The starting design is an antibody Fv, with a heavy chain (HC) and a light chain (LC), set against a small conserved domain protein from an unclassified Ruminococcus. Residues are numbered sequentially along each chain.

Target: MGDAMKFLIGMTSITYAMRAQELLTAKKIRCQVVSTPKNVGSGCGYSLSVSGDPNEVKRLLSENGIKYKEVYL

Starting design: VH: EVQLVESGGGLVQPGRSLTLSCGASGFTSSDDVMHWVRQAPGKGLEWVSGIEGDRSSIGYADSVKGRFIISRDNAKNSLYLHMRSLTAEDTALYYCAKLNDDVDDDGHYRIYWGQGTLVTVSS VL: QSVLTQPPSVSAAPGQKVAISCSGSTSKPNALFVSWYQQFPGTAPKLLLYDADKRPSGIPDRFSGSKSGTSATLGITGLQTGDEAVYFCSTLGSSITRLLFGGGTKLTVL

A model of the two together, with the target as the first chain:
């Protein structure tokens, strides 16, 4: 496994955030749905907090049709 | 504006079957989760069943598992609840509910409700 | 069992204020995204608050909300006799195919 980074993924909605959490948990990737911190991106909405490889996570979400906005490193 | 219209309720005898329908308009997203929620006379809201837009995941309350089947037809924007082995405890107003997660402002979800269709199970 | 717990009833005089608690059962941090509904007899539930403290258009600011941990609170100030209703909290379950409801709180304005 590559380096584990902690990062946020801005999600388009709470339901996509929860779908992402279910997928990544099934893949043994530690993650948690959070409210987007005020000082991150637009400062509103929902994000997924993830410990893992950002490129692998983006690929998994895209391959499974899970919409997201952007990754905050 | 989401509009939900339930139909198919009525008076049925215990042990019989009934199918409820819900027509949805004002949205076309296949991503939205839809639910049946019921309210017995003088009681609170009880979640009955929910189904993903792509039908990949379905949930049932323990009280209806094995007796009720939820389904949806996205081409017709319709939600169904097939109820079997009805008992007096199933007497309730049945609401169709849609969990709308379209991004209005900040990606929050809302639940849109129909007006309900009454099911009475009585001899 | 007890997934969302509300007091069964509250009462106060016109002009006063009440708080209605909703205690969550979710073990996931930040997963308690509570909505509050007002229901008058014979009508469908009406959304008062979403995401714990946000008001949709048309809801007066005397309805307010807060959250802490796995708990949420609906506050109503300047009580009116027209506020007599049942108030429900709701949240998403462990899966988006499952909704959770509180048992409802009957508000009496005396």
């Amino acid at each position: 496994m590559g380096d584990a980074m902690k990062f946020l993924i801005g999600m388009t909605s709470i339901t996509y955030a929860m779908r992402a959490q279910e997928l990544l948990t099934a893949k043994k990737i530690r993650c948690q749905v959070v409210s987007t911190p005020k000082n991150v991106g637009s400062g509103c909405g929902y994000s997924l907090s993830v410990s893992g490889d950002p490129n692998e996570v983006k690929r998994l979400l895209s391959e499974n049709g899970i919409k997201y906005k952007e990754v905050y490193l | 504006e989401v509009q939900l219209v339930e139909s198919g309720g009525g008076l049925v005898q215990p042990g019989r079957s009934l199918t409820l329908s819900c027509g949805a308009s004002g949205f076309t997203s296949s991503d939205d989760v839809m639910h049946w929620v019921r309210q017995a006379p003088g009681k609170g809201l009880e979640w009955v069943s929910g189904i993903e837009g792509d039908r990949s995941s379905i949930g049932y309350a323990d009280s209806v598992k094995g007796r009720f089947i939820i389904s949806r037809d996205n081409a017709k924007n319709s939600l169904y609840l097939h109820m079997r082995s009805l008992t007096a405890e199933d007497t309730a107003l049945y609401y169709c509910a849609k969990l709308n997660d379209d991004v209005d402002d900040d990606g929050h979800y809302r639940i849109y409700w129909g007006q309900g269709t009454l099911v009475t199970v009585s001899s | 069992q007890s997934v969302l717990t509300q007091p069964p009833s509250v009462s106060a005089a016109p002009g006063q204020k009440v708080a209605i608690s909703c205690s969550g059962s979710t073990s996931k941090p930040n997963a308690l995204f509570v909505s509050w509904y007002q229901q008058f007899p014979g009508t469908a539930p009406k959304l008062l608050l979403y995401d714990a403290d946000k008001r949709p258009s048309g809801i007066p600011d005397r309805f307010s909300g807060s959250k802490s941990g796995t708990s949420a609170t609906l506050g109503i100030t300047g009580l009116q006799t027209g506020d007599e209703a049942v108030y429900f909290c709701s949240t998403l379950g462990s899966s988006i195919t499952r909704l959770l409801f509180g048992g409802g709180t009957k508000l009496t304005v005396l």

The modelled binder sits across a helix of the target, a neighboring strand and the loops beside them. On the HC side, Glu52 forms a salt bridge with the target's Arg19, while the long third loop brings Asp101 to Ser13 and Thr15, Asp106 to Cys44, His108 to Tyr46 and Tyr109 to Ile14. On the LC side, Phe33 lies against the target's Val33 and Tyr46, Leu92 against Ile14 and Met18, and Ile96 against Thr15, Met18 and Arg19. The backbone of LC Pro29 hydrogen-bonds to the target's Gln32. All of this comes from computation, structures and outcomes alike, and no experiment has yet checked any of it.

Q: The first mutant carries two changes in the third HC loop, aspartate 101 to alanine and tyrosine 109 to proline. How does it compare with the starting design?

A: The pair is expected to hurt, so the starting design remains the working design. Before the changes, Asp101 hydrogen-bonds to the target's Ser13 and Thr15, and Tyr109 rests on Ile14. Afterwards the model offers no reliable placement for either new residue. Alanine cannot supply aspartate's polar contacts and proline lacks tyrosine's aromatic ring, which probably matters, but the mutant cannot divide the blame between them.

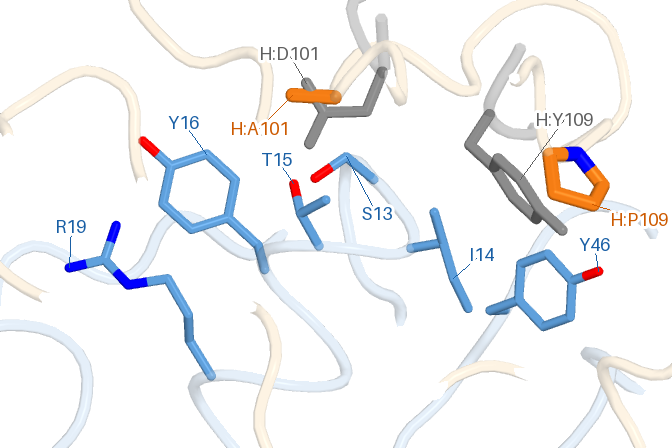
HC aspartate 101 to alanine and tyrosine 109 to proline, old side chains gray and new ones orange, near the target's Ser13, Ile14, Thr15 and Tyr46 in blue. Dashes in these pictures mark polar contacts in a single prediction; the text counts only contacts that most of the models share.

Q: In the third LC loop, isoleucine 96 to lysine puts a charged chain where an oily one sits. What follows?

A: This change is expected to hurt badly, and it is not kept. In the working design, Ile96 nestles against the target's Thr15, Met18 and Arg19. With lysine, the model gives no dependable position for the residue. A likely reason is charge: lysine is positive, as is the nearby Arg19, and it suits Met18 less well than isoleucine does.

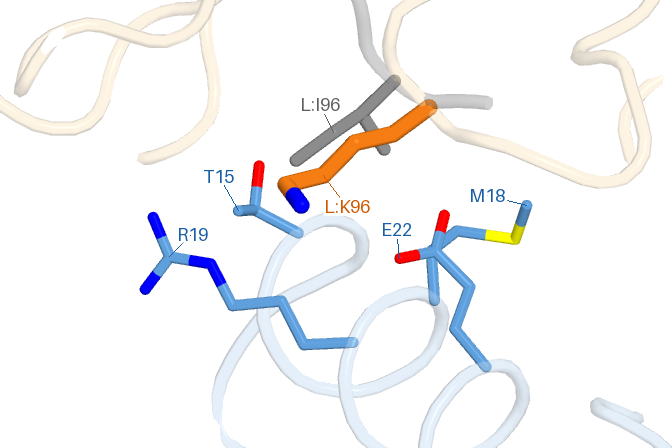
LC isoleucine 96 to lysine, with the target's Thr15, Met18, Arg19 and Glu22.

Q: HC valine 103 to threonine swaps an oily side chain for a polar one of similar size, within the third HC loop. Does it matter?

A: It is expected to make no real difference, and the working design stands. Val103 has no lasting contact with the target, and neither does Thr103. With nothing at the interface to lose or gain here, a neutral result is unsurprising.

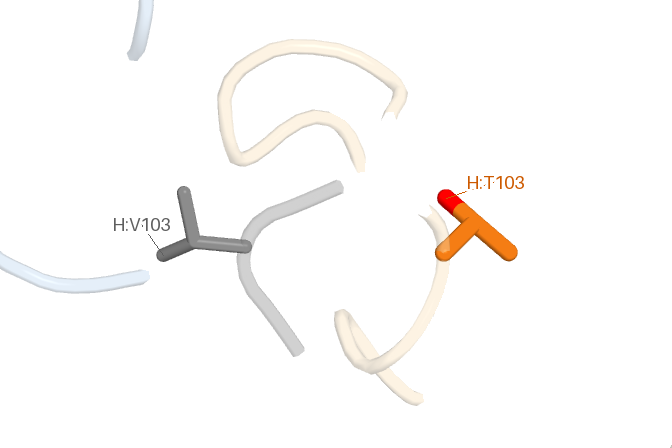
HC valine 103 to threonine, the old binder laid onto the new pose, with no target residue near enough to draw.

Q: What happens with LC proline 29 to isoleucine, in the first LC loop?

A: The mutant is expected to perform about as well as the working design, which is left unchanged. The backbone hydrogen bond from position 29 to the target's Gln32 disappears, and Ile29 makes no steady contact of its own. Meanwhile LC Leu32 comes to rest on the target's Val34. Perhaps the new apolar contact offsets the lost hydrogen bond.

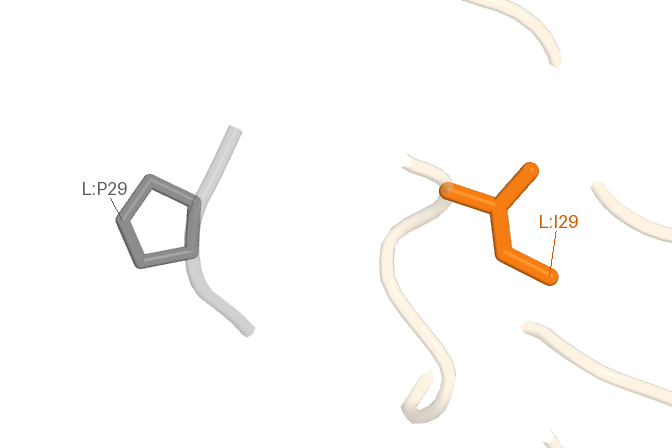
LC proline 29 to isoleucine, the old binder laid onto the new pose, with no target residue near enough to draw.

Q: LC phenylalanine 33 to tyrosine keeps the aromatic ring and adds a hydroxyl group. Is that a safe exchange in the first LC loop?

A: It is expected to hurt, so phenylalanine stays. Phe33 lies against the target's Val33 and Tyr46, whereas Tyr33 has no position the model can vouch for. The added polar group may fit poorly in a spot that phenylalanine fills with a purely apolar ring.

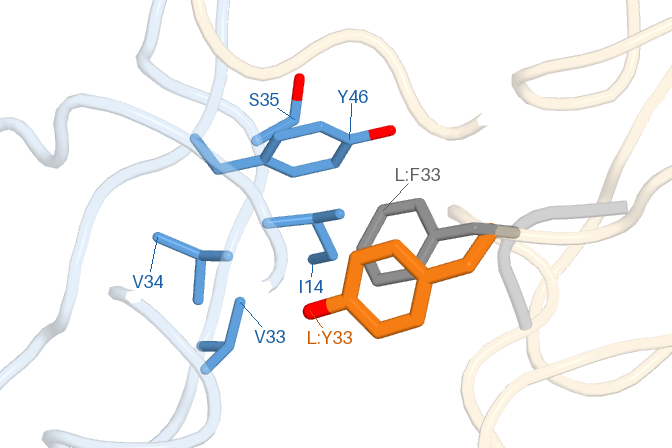
LC phenylalanine 33 to tyrosine, with the target's Ile14, Val33, Val34, Ser35 and Tyr46.

Q: Now proline 29 to isoleucine returns, joined by isoleucine 96 to valine, both in the LC. Where does this pair land?

A: It is expected to be neutral, and neither change is carried forward. The whole pose shifts. Position 29 again gives up its hydrogen bond to the target's Gln32, and LC Leu32 again meets Val34. Val96 still touches Thr15 and Met18 but no longer Arg19. Valine is smaller than isoleucine yet equally apolar, which may be why the loss of reach costs so little.

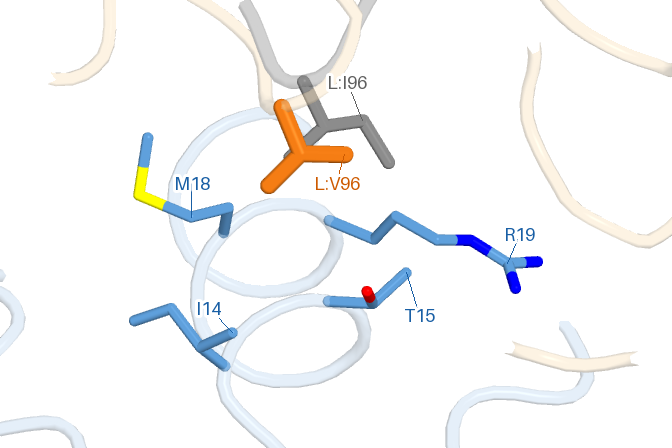
LC isoleucine 96 to valine, with the target's Ile14, Thr15, Met18 and Arg19.

Q: HC glycine 107 to tryptophan puts the largest side chain in place of the smallest, in the third HC loop. Can the interface take it?

A: The change is expected to hurt, and glycine is retained. Gly107 only grazes the target's Thr12, Ser13, Ile14 and Tyr46. Trp107 cannot be placed with any assurance. Sheer bulk is the probable problem, since glycine already sits close to the target.

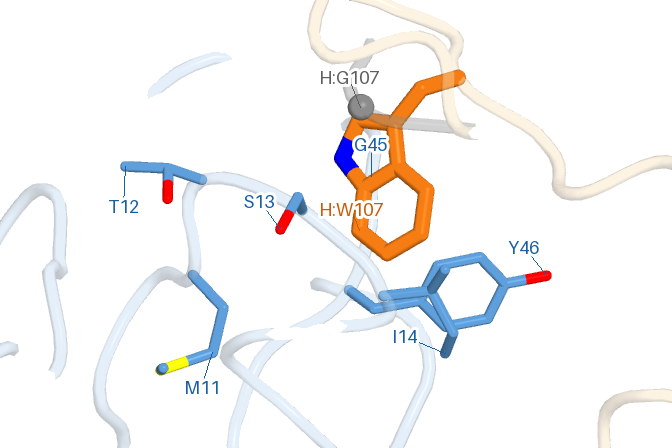
HC glycine 107 to tryptophan, with the target's Met11, Thr12, Ser13, Ile14, Gly45 and Tyr46.

Q: HC aspartate 101 to threonine changes this third-loop position alone, keeping a polar group but dropping the negative charge. Is polarity enough?

A: Apparently not: the mutant is expected to hurt, and aspartate remains. Asp101 holds the target's Ser13 and Thr15 through hydrogen bonds and close packing, while the model is unsure where Thr101 goes. Threonine's single hydroxyl may be a poor stand-in for a charged carboxylate.

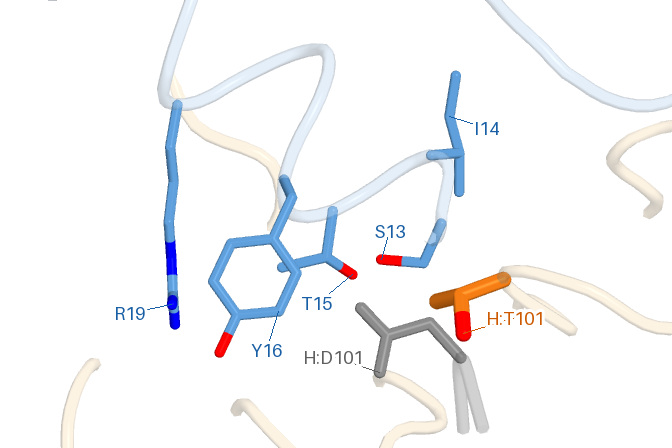
HC aspartate 101 to threonine, with the target's Ser13, Ile14, Thr15, Tyr16 and Arg19.

Q: HC leucine 99 to glutamate brings a negative charge to the start of the third HC loop. What is its effect?

A: It is expected to hurt severely, and the working design keeps leucine. Yet Leu99 has no steady contact with the target, and Glu99 has no trustworthy pose, so the contacts do not explain the size of the drop. One possibility is that a charge in place of an oily side chain upsets the binder's own loop.

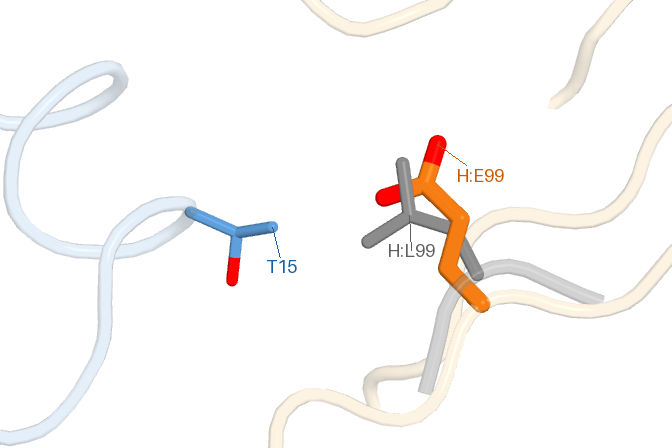
HC leucine 99 to glutamate, the mutant laid onto the earlier pose, with the target's Thr15.

Q: The next mutant changes both chains: HC serine 57 to arginine in the second loop, and LC leucine 32 to isoleucine in the first. What does the pair do?

A: Together they are expected to help, and both enter the working design. Ser57 and Leu32 have no steady target contacts beforehand. Afterwards Arg57 forms a salt bridge with the target's Glu22, and Ile32 packs against Val33 and Val34. Elsewhere, HC Asp54 pairs with Arg19, the side chain of LC Asn30 hydrogen-bonds to the backbone of Val33, and LC Ile96 reaches Ile14. Opposite charges plausibly favor Arg57, but this mutant cannot separate its share from that of Ile32.

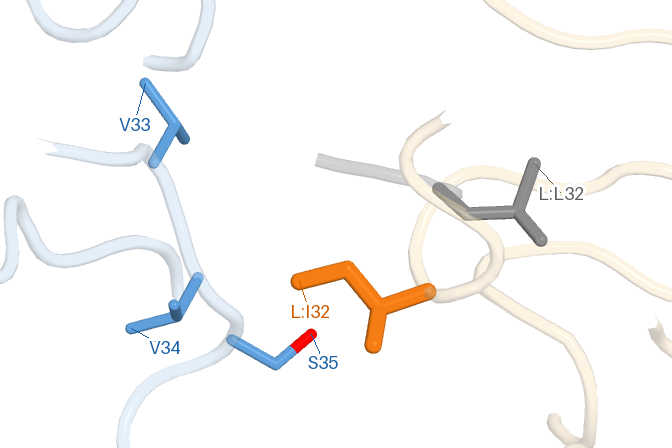
LC leucine 32 to isoleucine, the old binder laid onto the new pose, with the target's Val33, Val34 and Ser35.

Q: With that pair in place, LC isoleucine 96 to glutamine tries a polar but uncharged side chain in the third LC loop. Is it tolerated?

A: The change is expected to hurt, so isoleucine stays. Gln96 still rests on the target's Thr15 and Met18 but loses Ile14. Its polar amide is probably a weaker partner for this largely apolar patch than isoleucine.

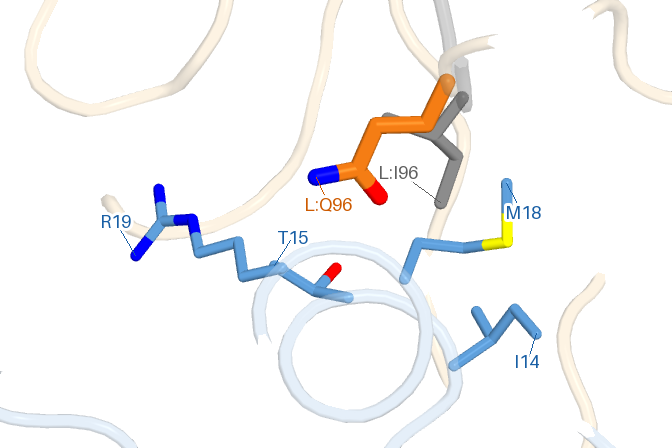
LC isoleucine 96 to glutamine, with the target's Ile14, Thr15, Met18 and Arg19.

Q: LC phenylalanine 33 to threonine removes the aromatic ring altogether. What becomes of the first LC loop's contacts?

A: This mutant is expected to hurt and is set aside. Phe33 covers the target's Ile14, Val33 and Tyr46, while Thr33 holds none of them steadily. HC His108 also loses Tyr46, and LC Asn30 loses its hydrogen bond to the backbone of Val33. Threonine is likely too small to fill the space left by the ring.

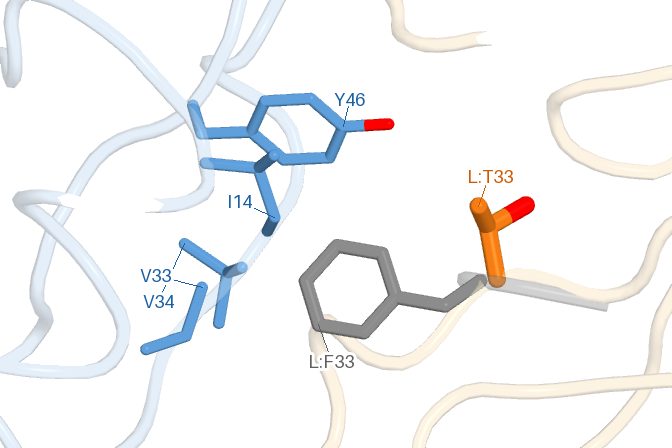
LC phenylalanine 33 to threonine, with the target's Ile14, Val33, Val34 and Tyr46.

Q: LC isoleucine 32 to threonine tests one of the newly adopted residues. Is its oily side chain essential?

A: The swap is expected to be neutral, and the working design keeps isoleucine. Ile32 packs on the target's Val33 and Val34, whereas Thr32 merely brushes Val34 and Ser35. A backbone-to-backbone hydrogen bond appears between HC Asp106 and the target's Gly45, which may make up for the thinner contact.

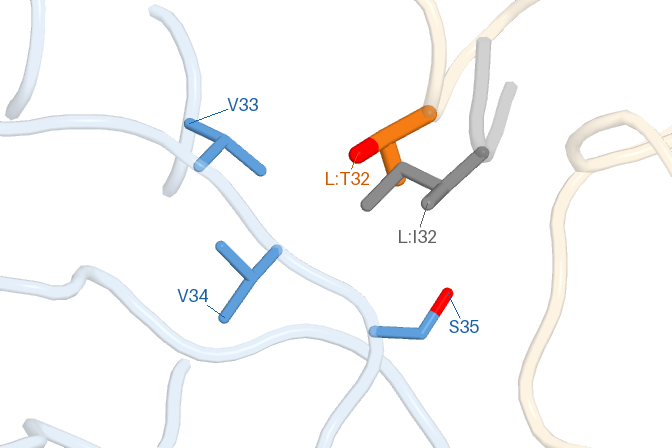
LC isoleucine 32 to threonine, with the target's Val33, Val34 and Ser35.

Q: Two HC changes come next, aspartate 54 to serine in the second loop and tyrosine 109 to histidine in the third. How does the mutant fare?

A: It is expected to hurt, and neither change is adopted. Ser54 loses the salt bridge that Asp54 makes with the target's Arg19. Tyr109 packs on Ile14 and Tyr46 and hydrogen-bonds to Tyr46 through its backbone, while His109 makes only glancing contact with both. HC Asp101 and LC Ile96 let go of Ile14, and HC His108 lets go of Tyr46. Lost charge pairing and a smaller ring may each contribute, in proportions this mutant leaves open.

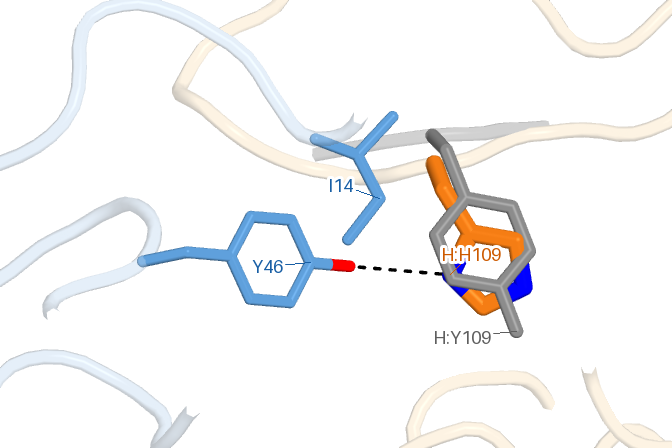
HC tyrosine 109 to histidine, with the target's Ile14 and Tyr46.

Q: LC aspartate 51 to glycine strips away a side chain in the second LC loop. What is the consequence?

A: The change is expected to help, and Gly51 joins the working design. Asp51 packs on the target's Tyr46, a contact glycine gives up, but LC Ile32 now packs there. HC Ser56 gains a hydrogen bond to Arg19 and HC His108 one to Ser35, while HC Asp101 loses its hydrogen bonds to Ser13 and Thr15. Removing the side chain possibly gives its neighbors room to settle better.

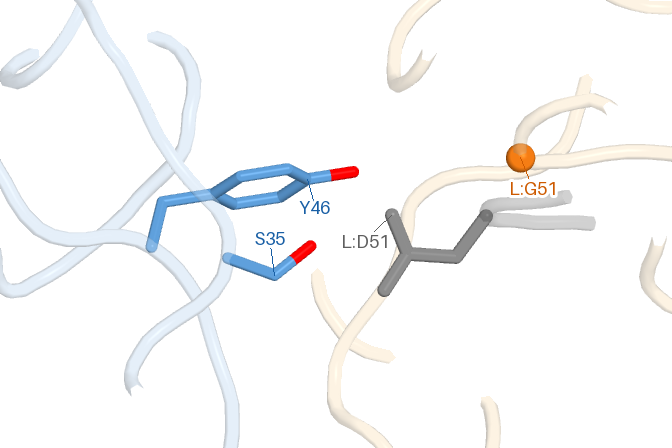
LC aspartate 51 to glycine, with the target's Ser35 and Tyr46.

Q: HC valine 103 to glutamate revisits a third-loop position, this time with a negative charge. Does it behave as threonine did?

A: No, it is expected to help, and Glu103 is carried forward. Neither Val103 nor Glu103 has a steady contact with the target, so the contacts do not account for the gain. Charge is what sets glutamate apart from valine and threonine, and it may act at longer range or within the loop, though that remains a guess.

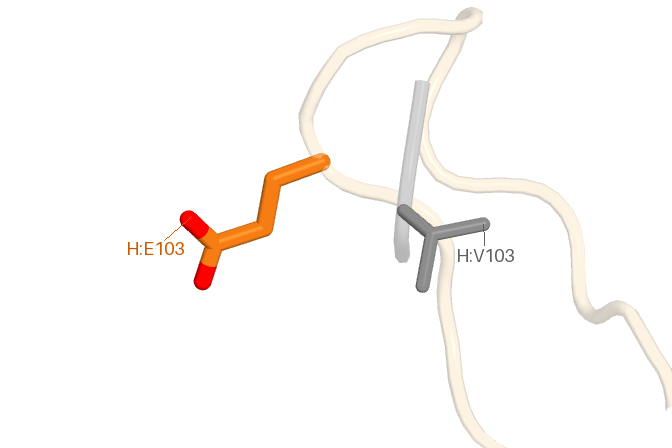
HC valine 103 to glutamate, with no target residue near enough to draw.

The working design is now the best overall. It carries HC Arg57 and Glu103 and LC Ile32 and Gly51, and is predicted to be far better than the starting design, with moderate confidence in its modelled interface.

Final design: VH: EVQLVESGGGLVQPGRSLTLSCGASGFTSSDDVMHWVRQAPGKGLEWVSGIEGDRSRIGYADSVKGRFIISRDNAKNSLYLHMRSLTAEDTALYYCAKLNDDEDDDGHYRIYWGQGTLVTVSS VL: QSVLTQPPSVSAAPGQKVAISCSGSTSKPNAIFVSWYQQFPGTAPKLLLYGADKRPSGIPDRFSGSKSGTSATLGITGLQTGDEAVYFCSTLGSSITRLLFGGGTKLTVL

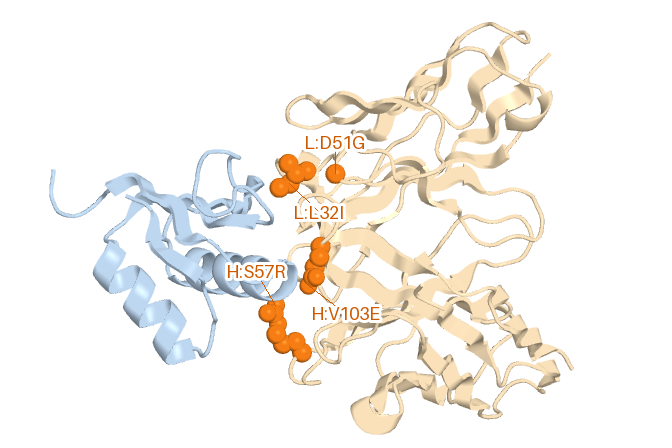
The whole final complex, target pale blue and binder pale orange, with the side chains that differ from the start as orange spheres.

What does this target want from a binder? At its apolar center, around Ile14, Met18, Val33 and Tyr46, the predictions favor phenylalanine at LC 33, where both tyrosine and threonine are expected to hurt. They favor an apolar side chain at LC 96: isoleucine serves well, valine looks tolerable in a paired mutant, and glutamine and especially lysine are best avoided. LC 32 is more forgiving, since isoleucine and threonine come out level.

At the charged edge, the final model surrounds the target's Arg19 with HC Glu52, Asp54 and Ser56, and sets HC Arg57 against Glu22. Acidic groups facing Arg19 and a basic one facing Glu22 make chemical sense, but Asp54 and Arg57 were only ever tested alongside other changes. In the third HC loop, aspartate is favored at 101, even though its partners shift and it ends up hydrogen-bonded to the backbone of Ile14. Tyrosine at 109 looks worth keeping, again on evidence from paired changes only. Bulk at HC 107 and a negative charge at HC 99 are best avoided, while glycine at LC 51 and glutamate at HC 103 are favored, the last for reasons the contacts leave unexplained.